Client: What chemical problem does this site on the DUF1844 domain-containing protein from an Armatimonadota bacterium pose?

Consultant: Its helices and loops mix methionine, leucine and tryptophan with glutamines and acids, so a binder must cover greasy surfaces while satisfying polar neighbours. Every structure and outcome here is computed, with no measured affinity behind it.

Client: The target is: MANEQQARPADVNEILMEMTQLMATMAWQKMGLQPDMATGQIHKDVQQAKTAVDVAAALAGFLEPQLDDDDRRQLRNMVSDLRINYVQQAGEGR

The starting minibinder, our first parent, is: SSLYLRFMRPQQEAGNLAQELQKIGDDEEAEKIIDRVHKLIKILRKLLAEAREEGDEKLEEKIEELIEAFRKLAKEARERLKKVRSQ

The predicted pose of the binder on its target:
Amino acid sequence: MANEQQARPADVNEILMEMTQLMATMAWQKMGLQPDMATGQIHKDVQQAKTAVDVAAALAGFLEPQLDDDDRRQLRNMVSDLRINYVQQAGEGR
Amino acid sequence: SSLYLRFMRPQQEAGNLAQELQKIGDDEEAEKIIDRVHKLIKILRKLLAEAREEGDEKLEEKIEELIEAFRKLAKEARERLKKVRSQ
């Protein structure tokens, strides 16, 4: 029979954290500031970066009420840095 | 727990360092970036050990990918040093 006695339903808040982390990863990669995870090369795309930043910020907004003060501050700092770096990378226009 | 949140911190720093590297003007700045990369890889190795203990293979892969991204960043910083010194 089943060997996993600790199996249980997925927790929405755990998934929300994973989704936020994934979108932040996509944002850094699409800004050209981290290598693309599929190719290992830089593939800057500021339009996709904007989408990833906006989605990461929205997801973070749903996550924040569930975090303690220190973690909430850390998440806000990460979103702020995503936005700052996006503006810099999109401002290059190149 | 919030290993994913703890992962986002060095990932944020990797992005900031990559952006700083685009603006390097001298050897001291590049050496500082390389030093920070090495310190952040040590933090990531500790997080990797925790992810392995929890059996979170998805997070393990993400941490390993970020360590490799840091290695590439350090390599790029060293290459920038050679160009600055040569030209």

Binder Y4, in helix 1, lies against target M17, E18 and Q21. Does Y4→R reduce binding?

Consultant: Yes, predicted binding falls sharply. Arginine still touches M17 and E18 and hydrogen-bonds to Q21, but binder K62 stops packing there. The ring probably covers this patch better.

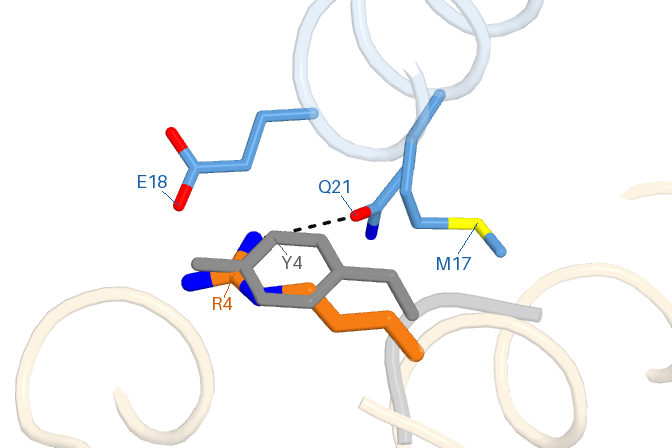
Y4→R beside target M17, E18 and Q21, with the old side chain gray, the new orange and target residues blue. These views use one predicted model apiece and draw its polar contacts as dashes; the description keeps to bonds found in a majority of the models.

Client: Binder L5 nestles among target M17, D71, Q74 and L75, while Q19 and Q22 hydrogen-bond to target Q88 and Q89. Is binding preserved with L5→F, Q19→H and Q22→H?

Consultant: No, predicted binding is greatly reduced. No reliable pose emerges, and the three replacements can't be separated.

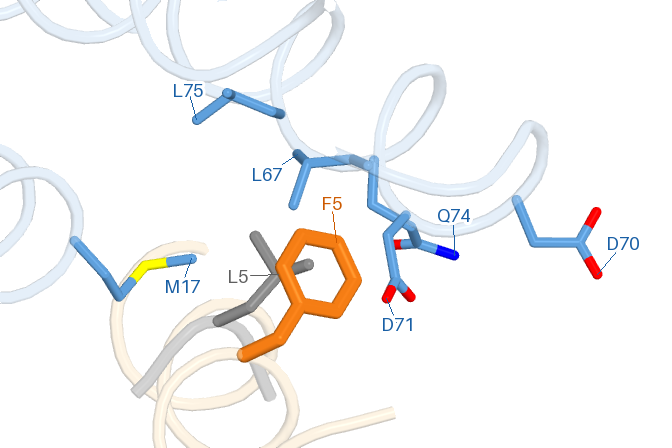
L5→F near target M17, D71, Q74 and L75.

Client: Binder Q11 contacts target T25, W28 and Q34; A14 and L66 graze Q34. Would Q11→T, A14→L and L66→N tighten or loosen the grip?

Consultant: Loosen it, in the prediction. L14 packs against Q34 and N66 still grazes it, but T11 keeps only a backbone hydrogen bond there. Losing T25 and W28 may contribute.

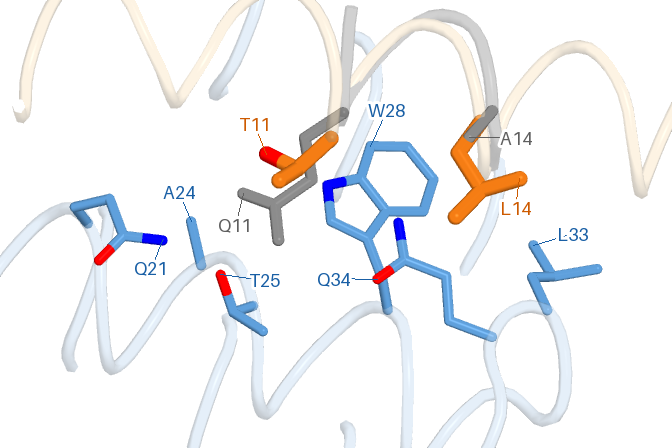
Q11→T and A14→L near target T25, W28 and Q34.

Client: Besides L5's pocket, binder Q12 meets target W28, M78 and D81, and Q19 meets L33 and Q88. How would L5→K, Q12→R and Q19→A change engagement?

Consultant: Predicted engagement weakens greatly. K5 and R12 form salt bridges with target D71 and D81, but these positions give up Q74, L75 and W28, and A19 loses Q88. Charge pairing apparently can't compensate.

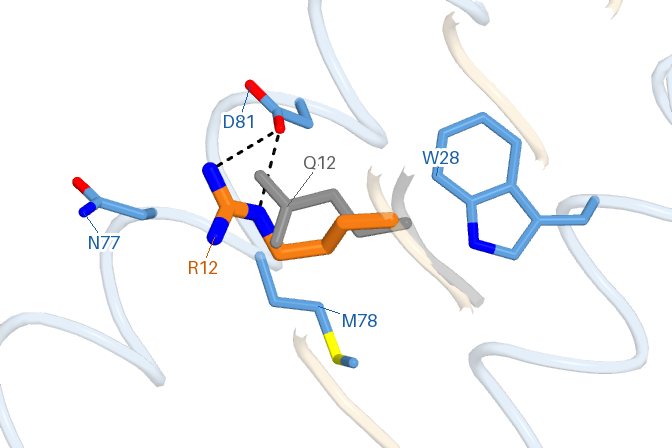
Q12→R with target W28, N77, M78 and D81.

Client: Binder Y4 and Q11 flank target Q21 and T25; V84 has no steady partner. How do Y4→R, Q11→T and V84→I alter recognition?

Consultant: Predicted recognition worsens drastically, leaving no trustworthy pose. Y4→R, already costly alone, is a likely contributor.

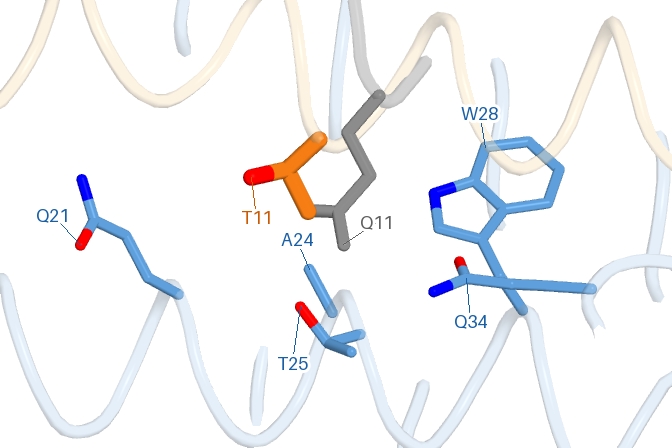
Q11→T near target T25, W28 and Q34.

Client: Binder Q11 hydrogen-bonds to target T25 beside W28. Does Q11→F alone reduce binding?

Consultant: Yes, severely, by prediction, and the placement is uncertain. A bulky ring presumably crowds this spot, and it can't supply that hydrogen bond.

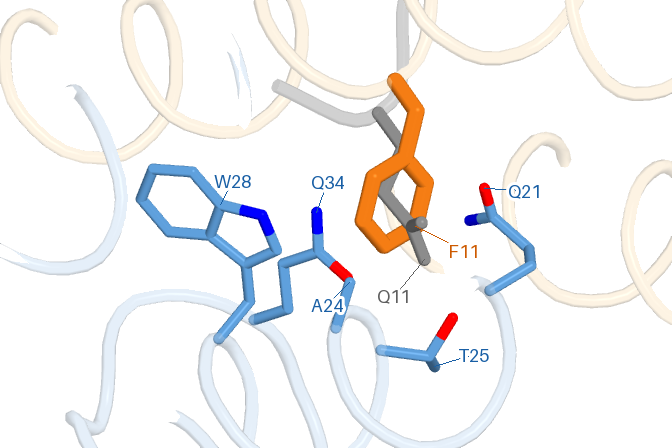
Q11→F near target T25, W28 and Q34.

Client: Binder Y4 and F7 both touch target Q21, and K72 hydrogen-bonds to the target backbone at G40. Is binding preserved with Y4→R, F7→P and K72→Y?

Consultant: No, expected binding drops steeply, without a dependable pose. Beyond losing the tyrosine, proline may distort helix 1.

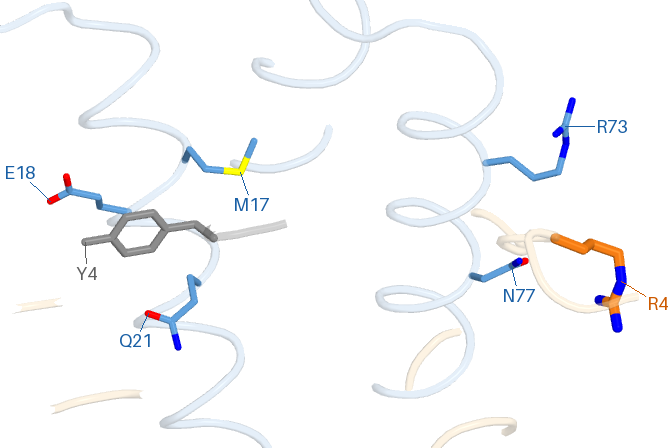
Y4→R overlaid on the parent's pose, near target M17, E18 and Q21.

Client: Binder S2 has no steady contact, L5 touches target M17 and L75, and R6 skims Q74. Would S2→N, L5→H and R6→S tighten or loosen the grip?

Consultant: Loosen it greatly, according to the model, which finds no convincing arrangement. Polar histidine may suit leucine's partly greasy pocket poorly.

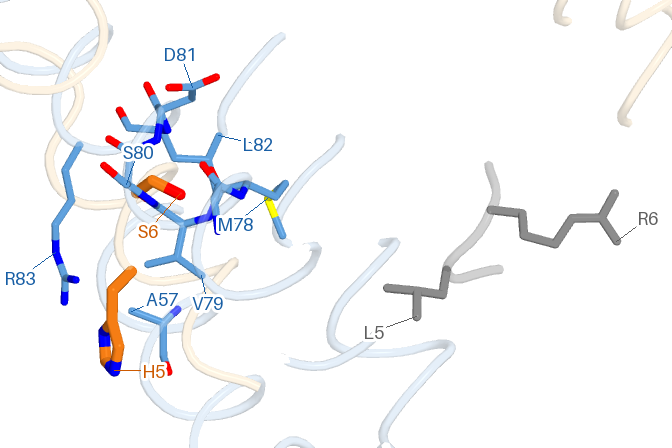
L5→H and R6→S overlaid on the parent's pose, with target N77, M78 and D81.

Client: Binder L5 and R9 lean on target Q74, and F7 on Q21. How would L5→Y, F7→G and R9→E change engagement?

Consultant: Computed engagement is far weaker, and the pose unresolved. Glycine could destabilise the helix, or glutamate repel target acids; no replacement is isolated.

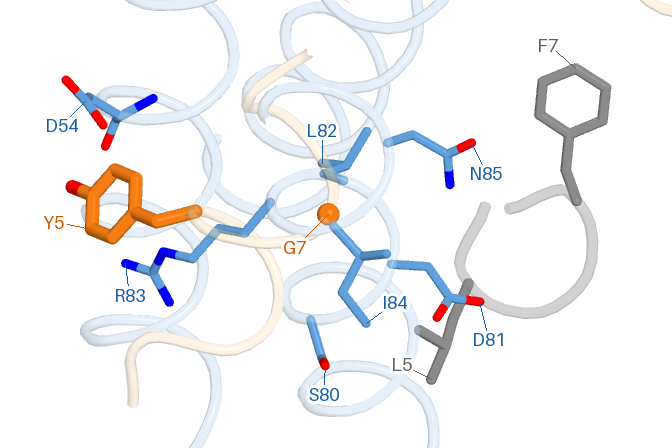
L5→Y and F7→G overlaid on the parent's pose, with target D81, R83 and N85.

Client: Binder S2 has no regular partner, R6 brushes target Q74, and Q11 bonds to T25. How do S2→K, R6→K and Q11→A alter recognition?

Consultant: It becomes much worse in the prediction, with no credible pose. Alanine's inability to hydrogen-bond to T25 is a plausible factor.

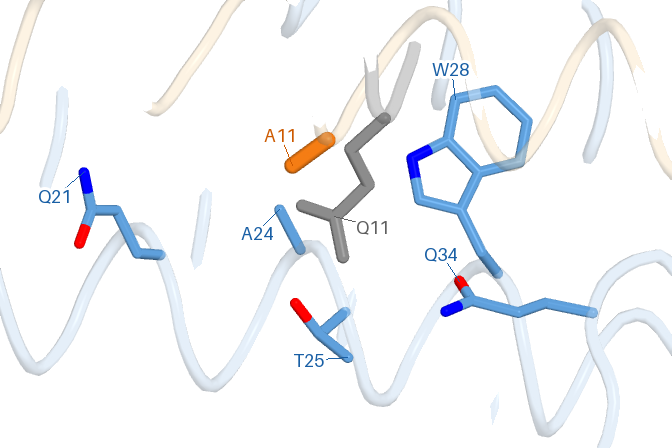
Q11→A near target T25, W28 and Q34.

Client: Binder Y4 and M8 rest on target Q21, and Q22 bonds to Q89. Do Y4→F, M8→Q and Q22→R reduce binding?

Consultant: Yes, the predicted loss is large and the pose doubtful. Making position 8 polar might spoil packing, but either other replacement could matter too.

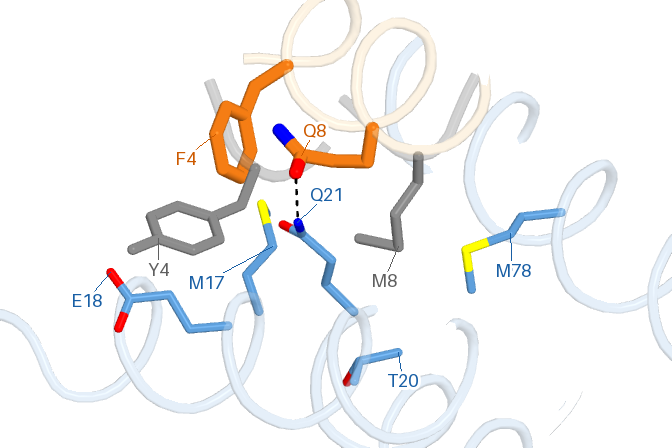
Y4→F and M8→Q near target M17, Q21 and M78.

Client: Binder R9 touches target Q74; in helix 3, E64 has no steady contact and E65 grazes target M37. Is binding preserved with R9→K, E64→K and E65→N?

Consultant: Preserved and improved, by prediction, so this mutant becomes the parent. Unchanged contacts don't explain it, though removing negative charge might help beside the target's acids.

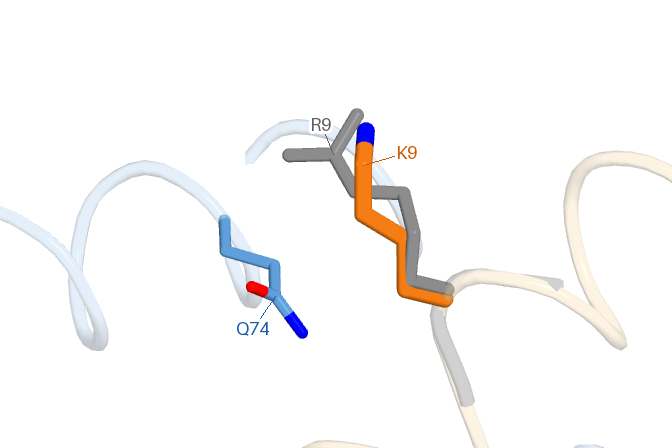
R9→K beside target Q74.

Client: Binder K72 hydrogen-bonds to the backbone of target G40. Would K72→Q tighten or loosen the grip?

Consultant: Tighten it, the model predicts, and Q72 carries forward. It only skims target P35 and G40, so the lysine's bond seems dispensable; the contacts don't account for the gain.

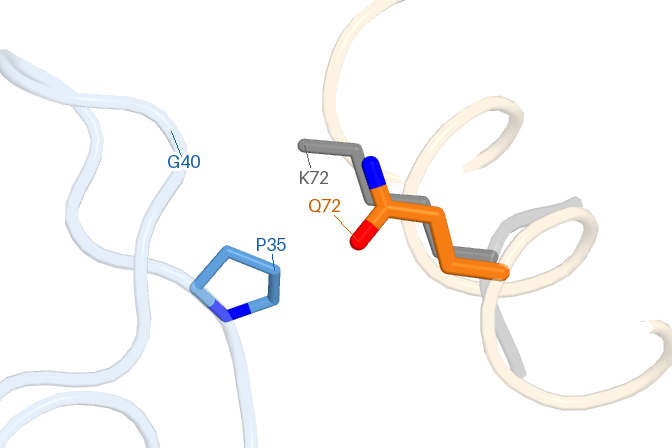
K72→Q beside target P35 and G40.

Client: Binder Q11 now bonds to target T25 and Q34 and touches W28, K62 bonds to Q21, and E61 has no steady partner. How would Q11→D, E61→W and K62→H change engagement?

Consultant: Predicted engagement strengthens, and all three enter the parent. D11 leaves W28 but keeps its hydrogen bonds. H62 packs against Q21 without the bond, and both it and W61 cover target M37. Rings against methionine and retained polar contacts plausibly help, though none can be credited alone.

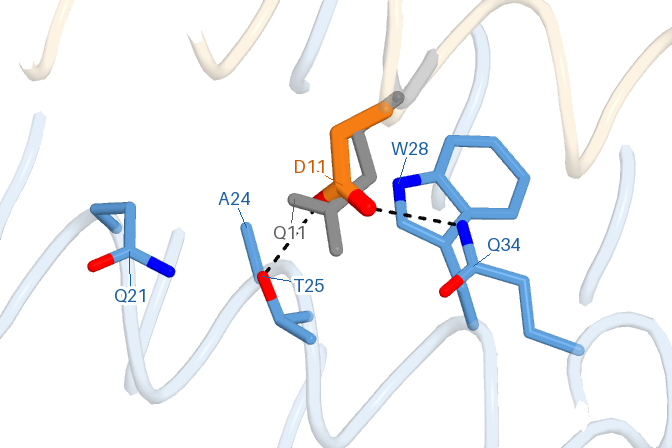
Q11→D with target T25, W28 and Q34.

Client: Binder E54, in helix 2, has no steady target contact. How does E54→Q alter recognition?

Consultant: Predicted recognition is essentially unchanged, so the parent stays. Glutamine finds no partner either, which probably explains it.

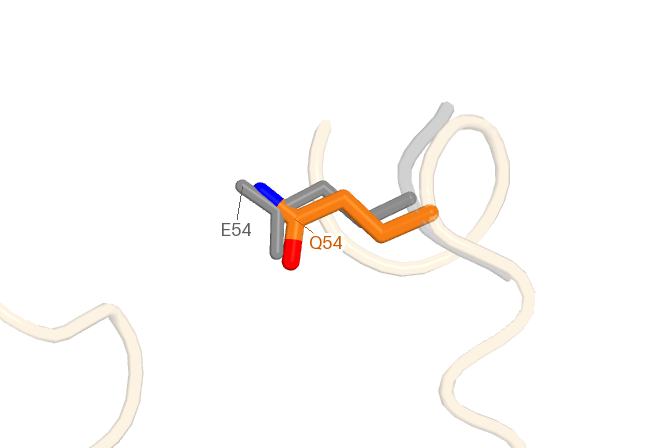
E54→Q, with no target residue close enough to draw.

Client: Binder Y4 covers target M17, E18 and Q21, Q12 meets W28, M78 and D81, and E60 has no regular contact. Do Y4→R, Q12→R and E60→A reduce binding?

Consultant: Yes, predicted binding falls heavily. R12 keeps its partners and forms a salt bridge with D81, but R4 leaves M17, and binder S1, S2 and L5 lose contacts. The start of the chain probably sits less snugly.

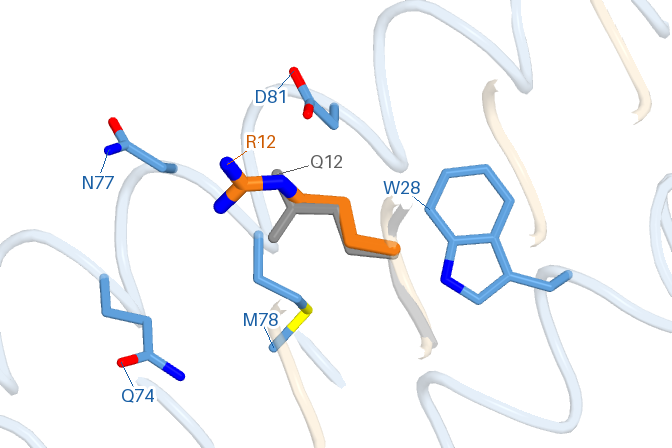
Q12→R with target W28, N77, M78 and D81.

Client: Binder L5 touches target M17, D71 and Q74, A14 touches Q34, and A18 touches L33. Is binding preserved with L5→E, A14→P and A18→Y?

Consultant: No, computed binding is far weaker, with no secure pose. Repulsion from D71, a helix-breaking proline and crowding at L33 are all possible causes.

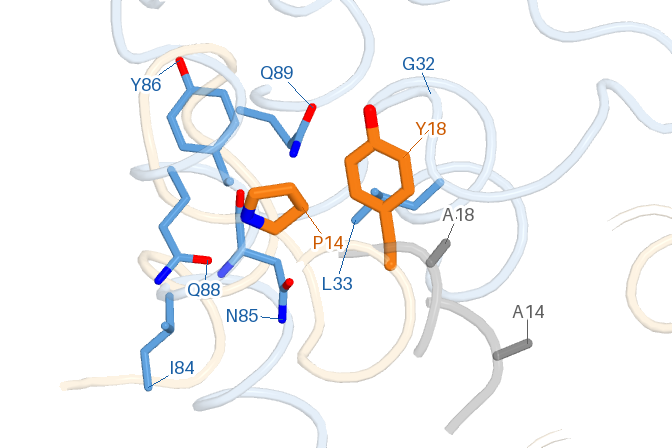
A14→P and A18→Y overlaid on the parent's pose, near target L33, N85 and Q88.

Client: Which design comes out best?

Consultant: The one carrying R9→K, Q11→D, E61→W, K62→H, E64→K, E65→N and K72→Q. It is predicted to bind far better than the start, with a confidently modelled interface.

Its sequence is: SSLYLRFMKPDQEAGNLAQELQKIGDDEEAEKIIDRVHKLIKILRKLLAEAREEGDEKLEWHIKNLIEAFRQLAKEARERLKKVRSQ

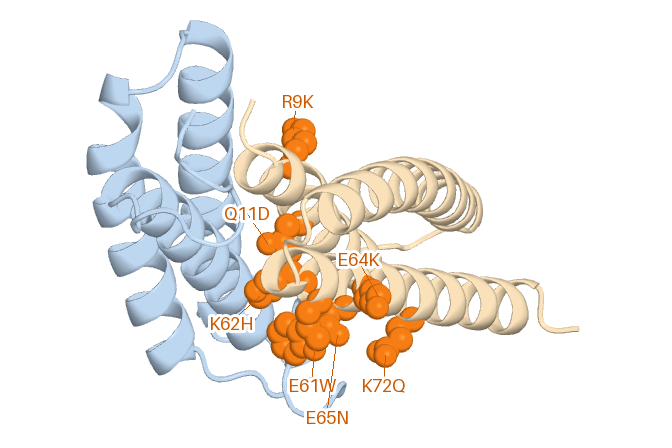
The final complex, target pale blue and binder pale orange, with side chains that differ from the start as orange spheres.

Client: What does this target want from a binder?

Consultant: The predictions favor an intact helix 1, with Y4, L5, F7 and M8 packing around target M17, Q21, Q74 and M78. Position 11 suits aspartate or glutamine, hydrogen-bonding to target T25 and Q34. Polar, uncharged Q12, N16, Q19 and Q22 pair with target D81, N85, Q88 and Q89. From helix 3, the favored design sets rings at 61 and 62 against target M37 and prefers glutamine to lysine at 72.

The clearest things to avoid are arginine at 4 and phenylalanine at 11. Replacing L5, arginine at 12, and proline or glycine in helix 1 also look unfavorable, though those appear only in combinations.